# Shaping a nanobody against a DUF934 domain-containing protein

The site on this Rhodobacterales DUF934 domain-containing protein is mostly loops, where backbone groups lie among acidic, basic and nonpolar side chains. A binder that covers it displaces water and has to compensate for the hydrogen bonds lost.

Target sequence: MTQIVTSAGFTPDKFADAPLVSLAEYQGTGALLMSLEDEISEVAGHFDTLNLIVVPFPKSADGRGFSIARSLRELGFSGYLRARGHVLVDQFRAALRCGFDDVEISGEQAQRNPEAQWRAVPFDQSYQTRITNRDARP

Starting nanobody: QGQLVESGGGLVQPGGSLRLSCADAGDNFRYWNMAWYRQAPGKERELVARITIDDSTEYADFVKGRFTISRDNAKSTLYLQMNSLKPEDTAMYYCAREGYYGNRPVYWGQGTRVTVSA

Computed backbone of the complex, before any changes:
Amino acid sequence: MTQIVTSAGFTPDKFADAPLVSLAEYQGTGALLMSLEDEISEVAGHFDTLNLIVVPFPKSADGRGFSIARSLRELGFSGYLRARGHVLVDQFRAALRCGFDDVEISGEQAQRNPEAQWRAVPFDQSYQTRITNRDARP
Amino acid sequence: QGQLVESGGGLVQPGGSLRLSCADAGDNFRYWNMAWYRQAPGKERELVARITIDDSTEYADFVKGRFTISRDNAKSTLYLQMNSLKPEDTAMYYCAREGYYGNRPVYWGQGTRVTVSA
């Protein structure tokens, strides 16, 4: 059981039913679960059909997910971007700034770090956050 | 490759109504923000209405309550109910998939023509 965290707090997973496939299996349908080793340029070739990308965070010290998000946004990915895994409360603001729309954490972490802690993170509105809130309002 | 196909356009008198439909052949319809745009001869395309995956809507100022955007995820179809039509609504109407970031169309349908004249 996982929990979705947005700037508005804990929210239902709007993509709960979306099939997640690897880059090798992606055929223009479903959502992408990236490997940290996937070539960003190859992912970009699918931007016209791809509307959800999930980037794994296998441990909180692994910064590759942040760099991936930044690169995807710089290359023009306008879909929904999710960080899945070990993302600390202290990292939440940075994840949003890198272009993530939400974070998916384990139920165990949600118990350790309840909604109030995530909501206490400074809500310094980024350019990306304001545009996202206007266009995609949960 | 999920094409968007608009229908429901036609000739209608001022004050009349039309319902536009946009069938999405792709499998991911329910996960796209969707929009209607229009283009009159000699003008640039302009937003008419948009709807998010959570059913939040936005309308261009010229709509003034006359049009309603909706979606049916089970049928993978986007709709635009157009009431109280005016001659200035005459245009090609286009369905579009939109992204979350940057709020711009990433894929366009072929369009359906709407003509409002006596």

All structures and outcomes here are computational predictions, and none has been measured. Numbering is sequential along each chain and follows no antibody scheme.

Initially, the nanobody's CDR1 lies against target Phe15, Ala18 and Thr49 to Asn51. CDR2 meets target Lys14, and CDR3 pairs with the backbone of target Ser78.

## Step 1: Gly99→Gln

Gly99→Gln in CDR3 comes out ahead in the prediction and is kept. Glycine only grazes target Ser78, whereas glutamine rests against it and hydrogen-bonds to the backbones of target Phe47 and Leu50. The amide probably helps by satisfying these backbone groups, although the nanobody also shifts and gains bonds through its Tyr100 and Tyr101.

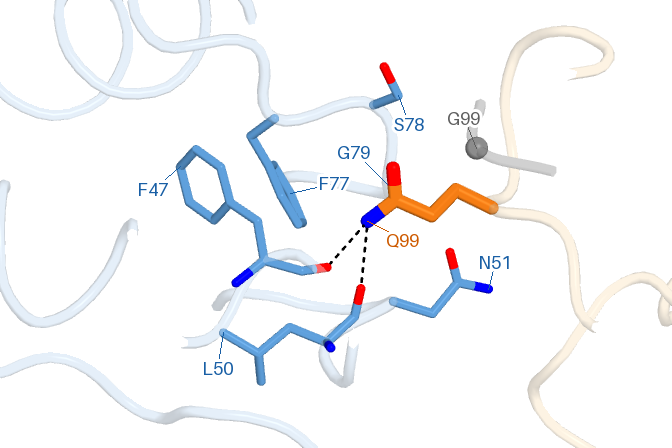
Gly99→Gln near target Phe47, Leu50 and Ser78, with the old residue gray, the new orange and the target blue. Only one of the repeated predictions is pictured each time, with dashes for its possible hydrogen bonds; the text goes by what most predictions agree on, which may be fewer bonds.

## Step 2: Trp32→Ser and Tyr101→Asp

Trp32→Ser in CDR1 with Tyr101→Asp in CDR3 gives a large predicted loss. Tryptophan covers target Thr49 to Asn51, and tyrosine hydrogen-bonds to target Asp101 and Gln128. The variant cannot be placed reliably, so lost packing and repulsion between aspartates are only possible explanations.

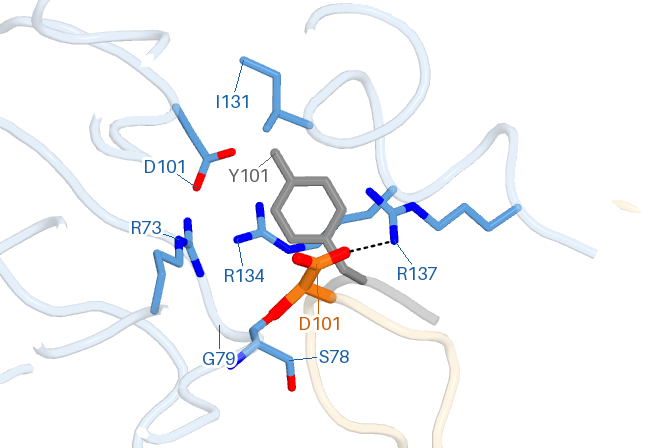
Tyr101→Asp near target Arg73, Ser78 and Asp101.

## Step 3: Asn28→Asp

Asn28→Asp in CDR1 ranks about level with the best design so far and is not kept. Asparagine bonds to the backbone of target Gly30, while aspartate merely brushes target Thr29 and Gly30. That bond seems to matter little here.

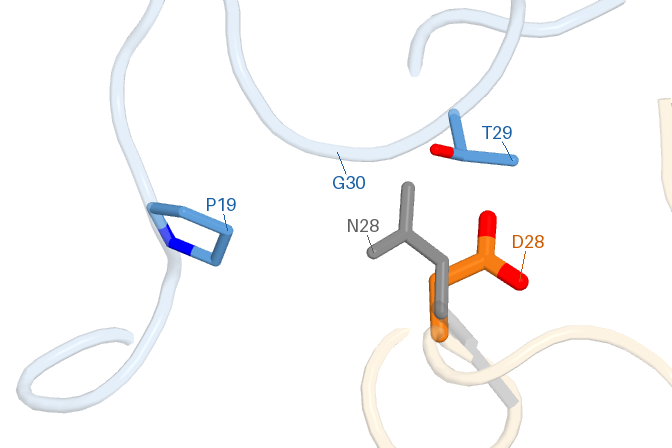
Asn28→Asp beside target Thr29 and Gly30.

## Step 4: Asp54→Glu and Tyr101→Arg

Asp54→Glu in CDR2 with Tyr101→Arg in CDR3 ranks higher, and both carry forward. The nanobody's Asp54 has no stable contact at this stage, but the longer glutamate forms a salt bridge with target Lys14.

Arginine retains tyrosine's backbone pairing with target Ser78, replaces the hydrogen bond to target Asp101 with a salt bridge, and bonds to the backbone of target Gly99. These gains plausibly offset the nearby positive charge of target Arg73, though neither mutation can be credited alone.

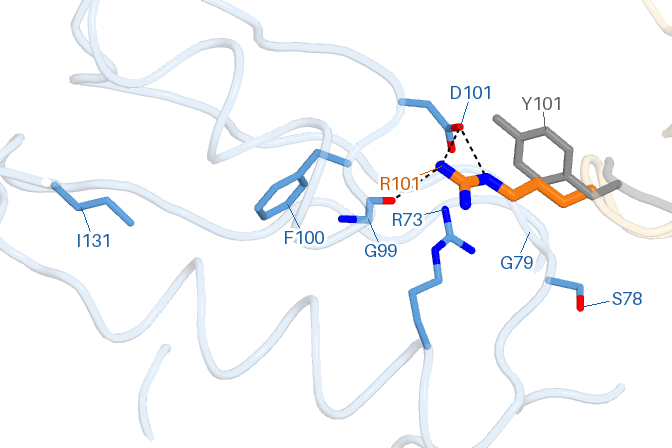
Tyr101→Arg among target Arg73, Gly99 and Asp101.

## Step 5: Arg101→Met

Arg101→Met falls far behind in the prediction. Methionine still lies against target Arg73 and Ser78, but loses the links to target Asp101 and Gly99. Packing alone apparently cannot replace arginine's charged, hydrogen-donating tip.

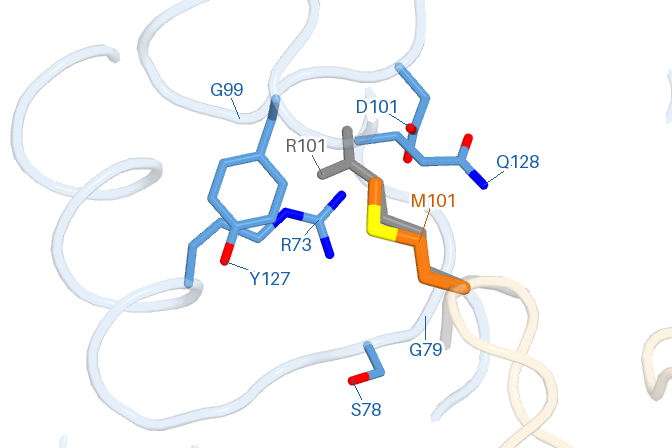
Arg101→Met near target Arg73, Ser78 and Asp101.

## Step 6: Gln99→Lys

Gln99→Lys ranks lower. Glutamine now bonds to the backbones of target Phe47, Leu50 and Ser78. Lysine touches target Asp48 but keeps only the first of those bonds, perhaps because an amine cannot both donate and accept as the amide does when it is protonated.

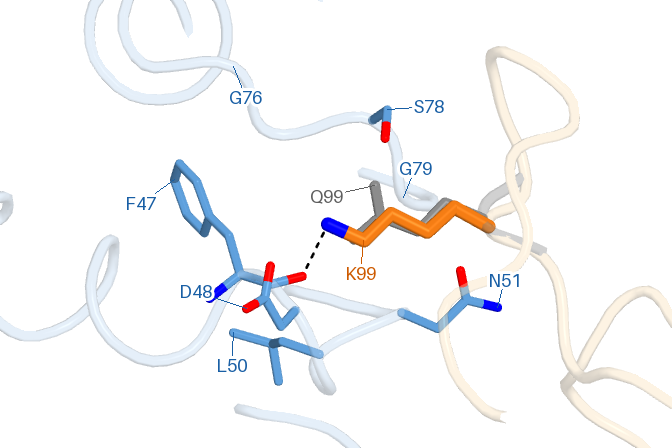
Gln99→Lys near target Phe47, Asp48 and Leu50.

## Step 7: Arg101→Gly

Arg101→Gly brings a large predicted loss, with no dependable binding geometry. Glycine removes the side chain that reaches target Asp101 and may also loosen CDR3.

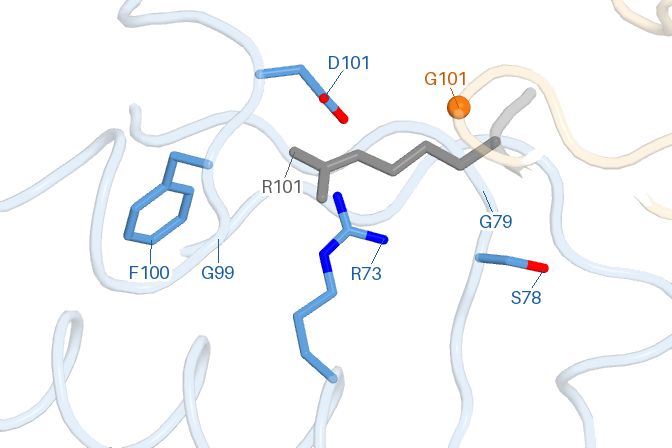
Arg101→Gly near target Ser78 and Asp101.

## Step 8: Asn28→Thr and Tyr31→Glu

The CDR1 pair Asn28→Thr and Tyr31→Glu ranks far lower. Beforehand, asparagine bonds to the backbone of target Thr29, and tyrosine covers target Phe15 and Ala18. Glutamate might suit that nonpolar patch beside target Asp17 poorly, but the variant's placement is too uncertain to tell.

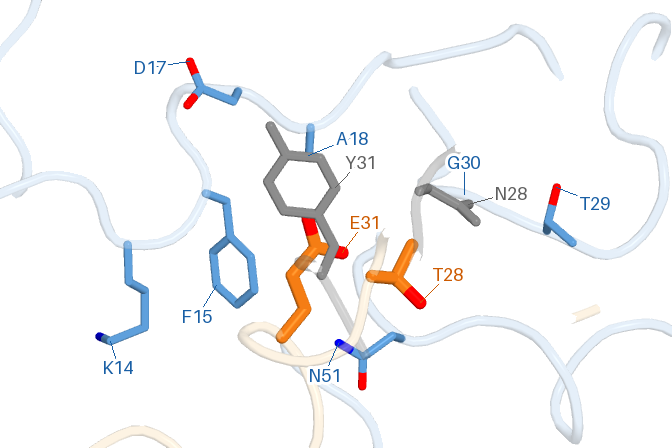
Asn28→Thr and Tyr31→Glu near target Phe15, Asp17 and Thr29.

## Step 9: Tyr100→Ile

Tyr100→Ile in CDR3 comes out behind. Tyrosine contacts target Gly79, Tyr80 and Asp101, bonds to target Lys14 and Asn51, and pairs backbones with target Ser78. Isoleucine instead sits against target Phe15 and Asn51. Its branching close to the main chain may disfavor the backbone pairing.

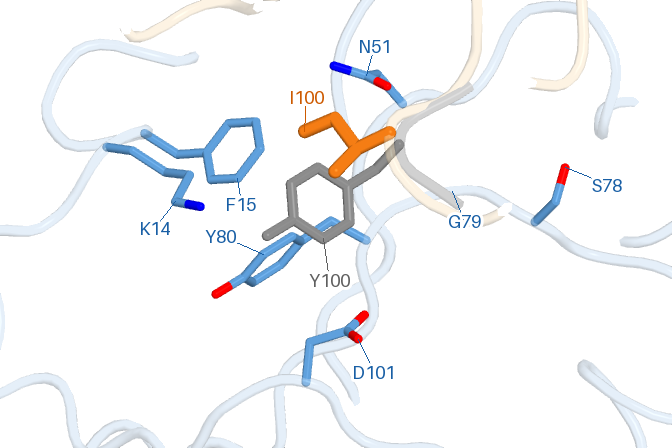
Tyr100→Ile among target Phe15, Asn51 and Tyr80.

## Step 10: Arg101→Ser

With Arg101→Ser, the predicted loss is large. Serine bonds to target Ser78 but does not reach target Asp101, and the nanobody's Tyr100 loses its backbone pairing. A short polar group seems no substitute for arginine.

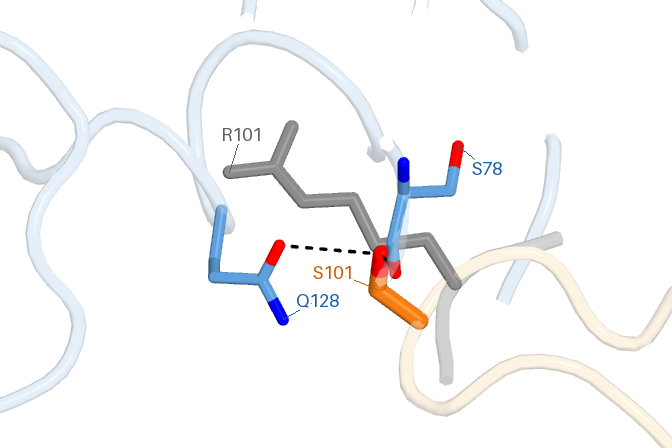
Arg101→Ser near target Ser78 and Gln128, with the old binder laid onto the new pose.

## Step 11: Tyr31→Met and Trp32→Tyr

Together, Tyr31→Met and Trp32→Tyr rank lower. Methionine preserves packing with target Phe15 and Ala18 and adds target Gly30 and Ala31. The new tyrosine bonds to the backbone of target Thr49 but lacks tryptophan's packing there and on target Leu50. The smaller ring may be responsible, though it is not tested alone.

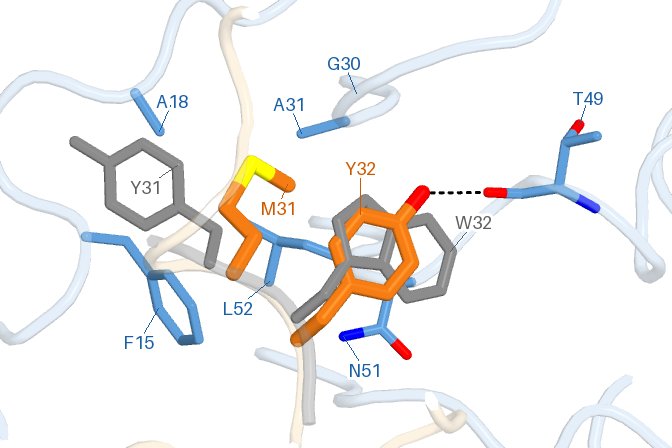
Tyr31→Met and Trp32→Tyr near target Phe15, Thr49 and Asn51.

## Step 12: Trp32→Phe and Arg101→Phe

Trp32→Phe with Arg101→Phe comes out far behind and yields no trustworthy pose. Phenylalanine offers less surface than tryptophan to target Thr49 through Asn51, and it cannot reproduce arginine's salt bridge. Either change could contribute.

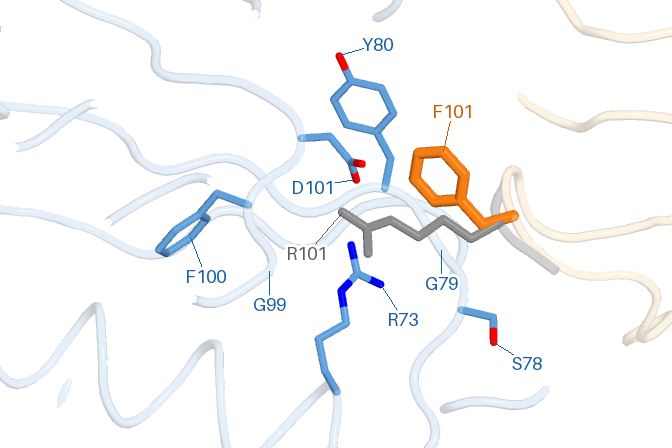
Arg101→Phe near target Arg73 and Asp101, with the variant laid onto the earlier design's pose.

## Step 13: Tyr31→Met and Gln99→Ser

Tyr31→Met with Gln99→Ser leaves the prediction essentially unchanged and is not kept. Methionine contacts target Phe15, Gly30 and Leu52, while serine trades glutamine's backbone bonds for a bond to target Ser78. Both may be tolerated, or one may offset the other.

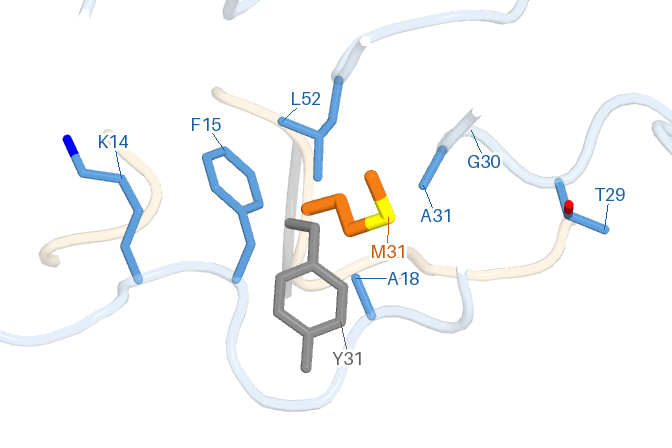
Tyr31→Met near target Phe15, Gly30 and Leu52.

## Step 14: Asn28→Asp

Asn28→Asp, now in a nanobody carrying Glu54 and Arg101, gives a large predicted gain and is kept. Asparagine bonds only to the backbone of target Thr29, whereas aspartate bonds to that residue and to the backbone of target Gly30. The nanobody's Arg104 also gains a bond to target Ser78, although bonds to target Asn51 disappear.

The same mutation makes no real difference in step 3, which suggests that its value depends on how the other loops position CDR1.

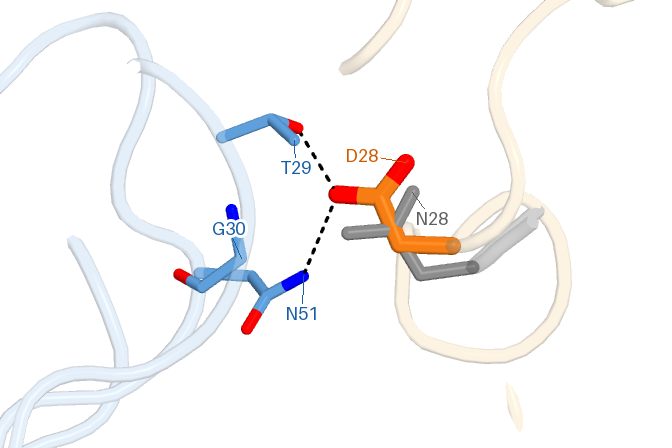
Asn28→Asp beside target Thr29, Gly30 and Asn51.

## Step 15: Tyr31→Arg and Tyr100→Ser

Tyr31→Arg with Tyr100→Ser roughly ties the best design so far and is set aside. Arginine maintains packing with target Phe15 and Ala18 and adds a salt bridge to target Asp17. Serine gives up the ring's contacts but, unlike isoleucine, keeps the backbone pairing with target Ser78. That pairing may matter more than the ring, unless arginine is compensating.

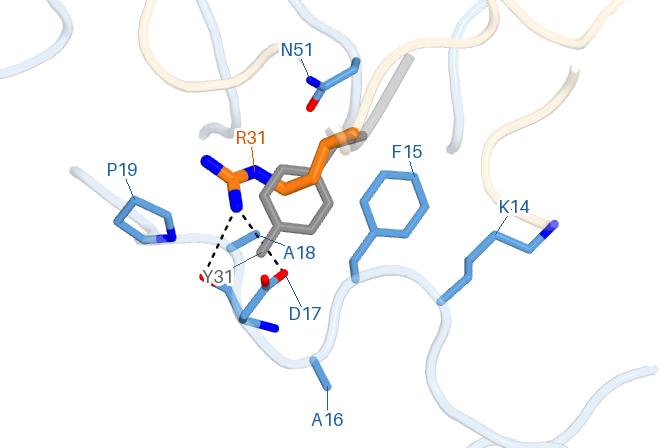
Tyr31→Arg near target Phe15, Asp17 and Ala18.

## Step 16: Arg101→Ala

Arg101→Ala ranks far lower. Alanine holds the backbone pairing with target Ser78 but loses target Gly99 and Asp101, and bonds rearrange across CDR1 and CDR3. This again points to arginine's tip as an anchor.

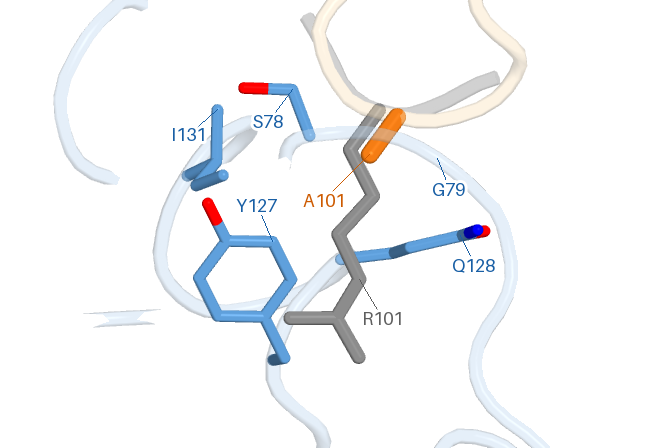
Arg101→Ala near target Ser78 and Tyr127, with the old binder laid onto the new pose.

## Step 17: Arg104→Lys and Val106→Asp

In CDR3, Arg104→Lys with Val106→Asp produces a large predicted loss. Arginine forms a salt bridge with target Asp48 and bonds to target Ser78, while lysine finds no lasting partner. Valine rests against target Asp48, which the new aspartate hardly reaches and may repel. The two effects cannot be separated.

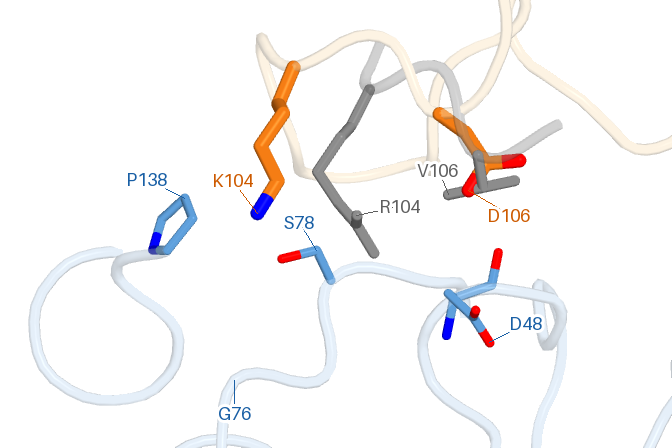
Arg104→Lys and Val106→Asp near target Asp48 and Ser78.

## Step 18: Ile53→Val

Ile53→Val in CDR2 comes out behind in the prediction. Isoleucine spans target Lys14 and Phe15, but valine reaches only the lysine. The missing carbon probably costs useful nonpolar contact.

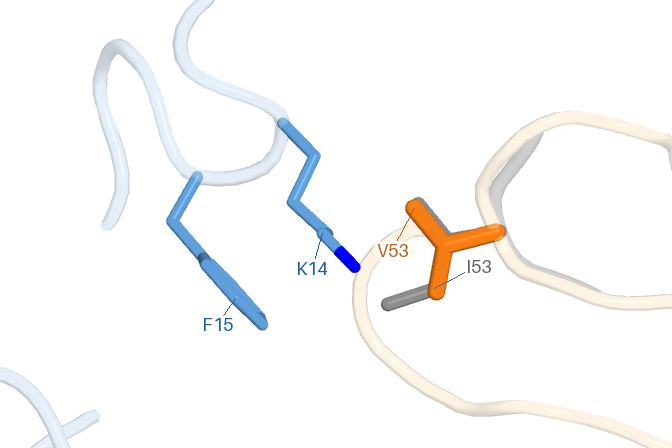
Ile53→Val beside target Lys14 and Phe15.

## The final design and what the target wants

The best design overall carries Asn28→Asp, Asp54→Glu, Gly99→Gln and Tyr101→Arg. It ranks far above the start, and its interface is predicted with confidence.

Final sequence: QGQLVESGGGLVQPGGSLRLSCADAGDDFRYWNMAWYRQAPGKERELVARITIEDSTEYADFVKGRFTISRDNAKSTLYLQMNSLKPEDTAMYYCAREQYRGNRPVYWGQGTRVTVSA

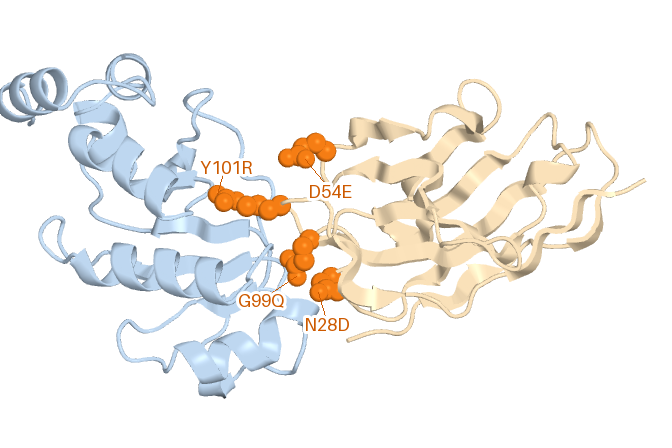
The final complex, with the target pale blue, the nanobody pale orange and side chains that differ from the start as orange spheres.

The predictions most clearly favor arginine at nanobody position 101, reaching target Asp101 and the backbone of target Gly99. They also favor a neutral hydrogen-bonding side chain at 99 and a residue at 100 that preserves backbone pairing with target Ser78. In that setting, aspartate at 28 suits target Thr29 and Gly30.

Around this core, the favored nanobody packs through Ile53, Trp32 and a large side chain at 31. Its Glu54 faces target Lys14, and its Arg104 and Val106 face target Asp48. Apart from Ile53, the evidence for these comes from paired mutations.

The predictions argue against small or nonpolar residues at 101, lysine at 99, isoleucine at 100 and valine at 53. More tentatively, they disfavor shrinking Trp32, replacing Arg104, and placing acids at 31 or 106.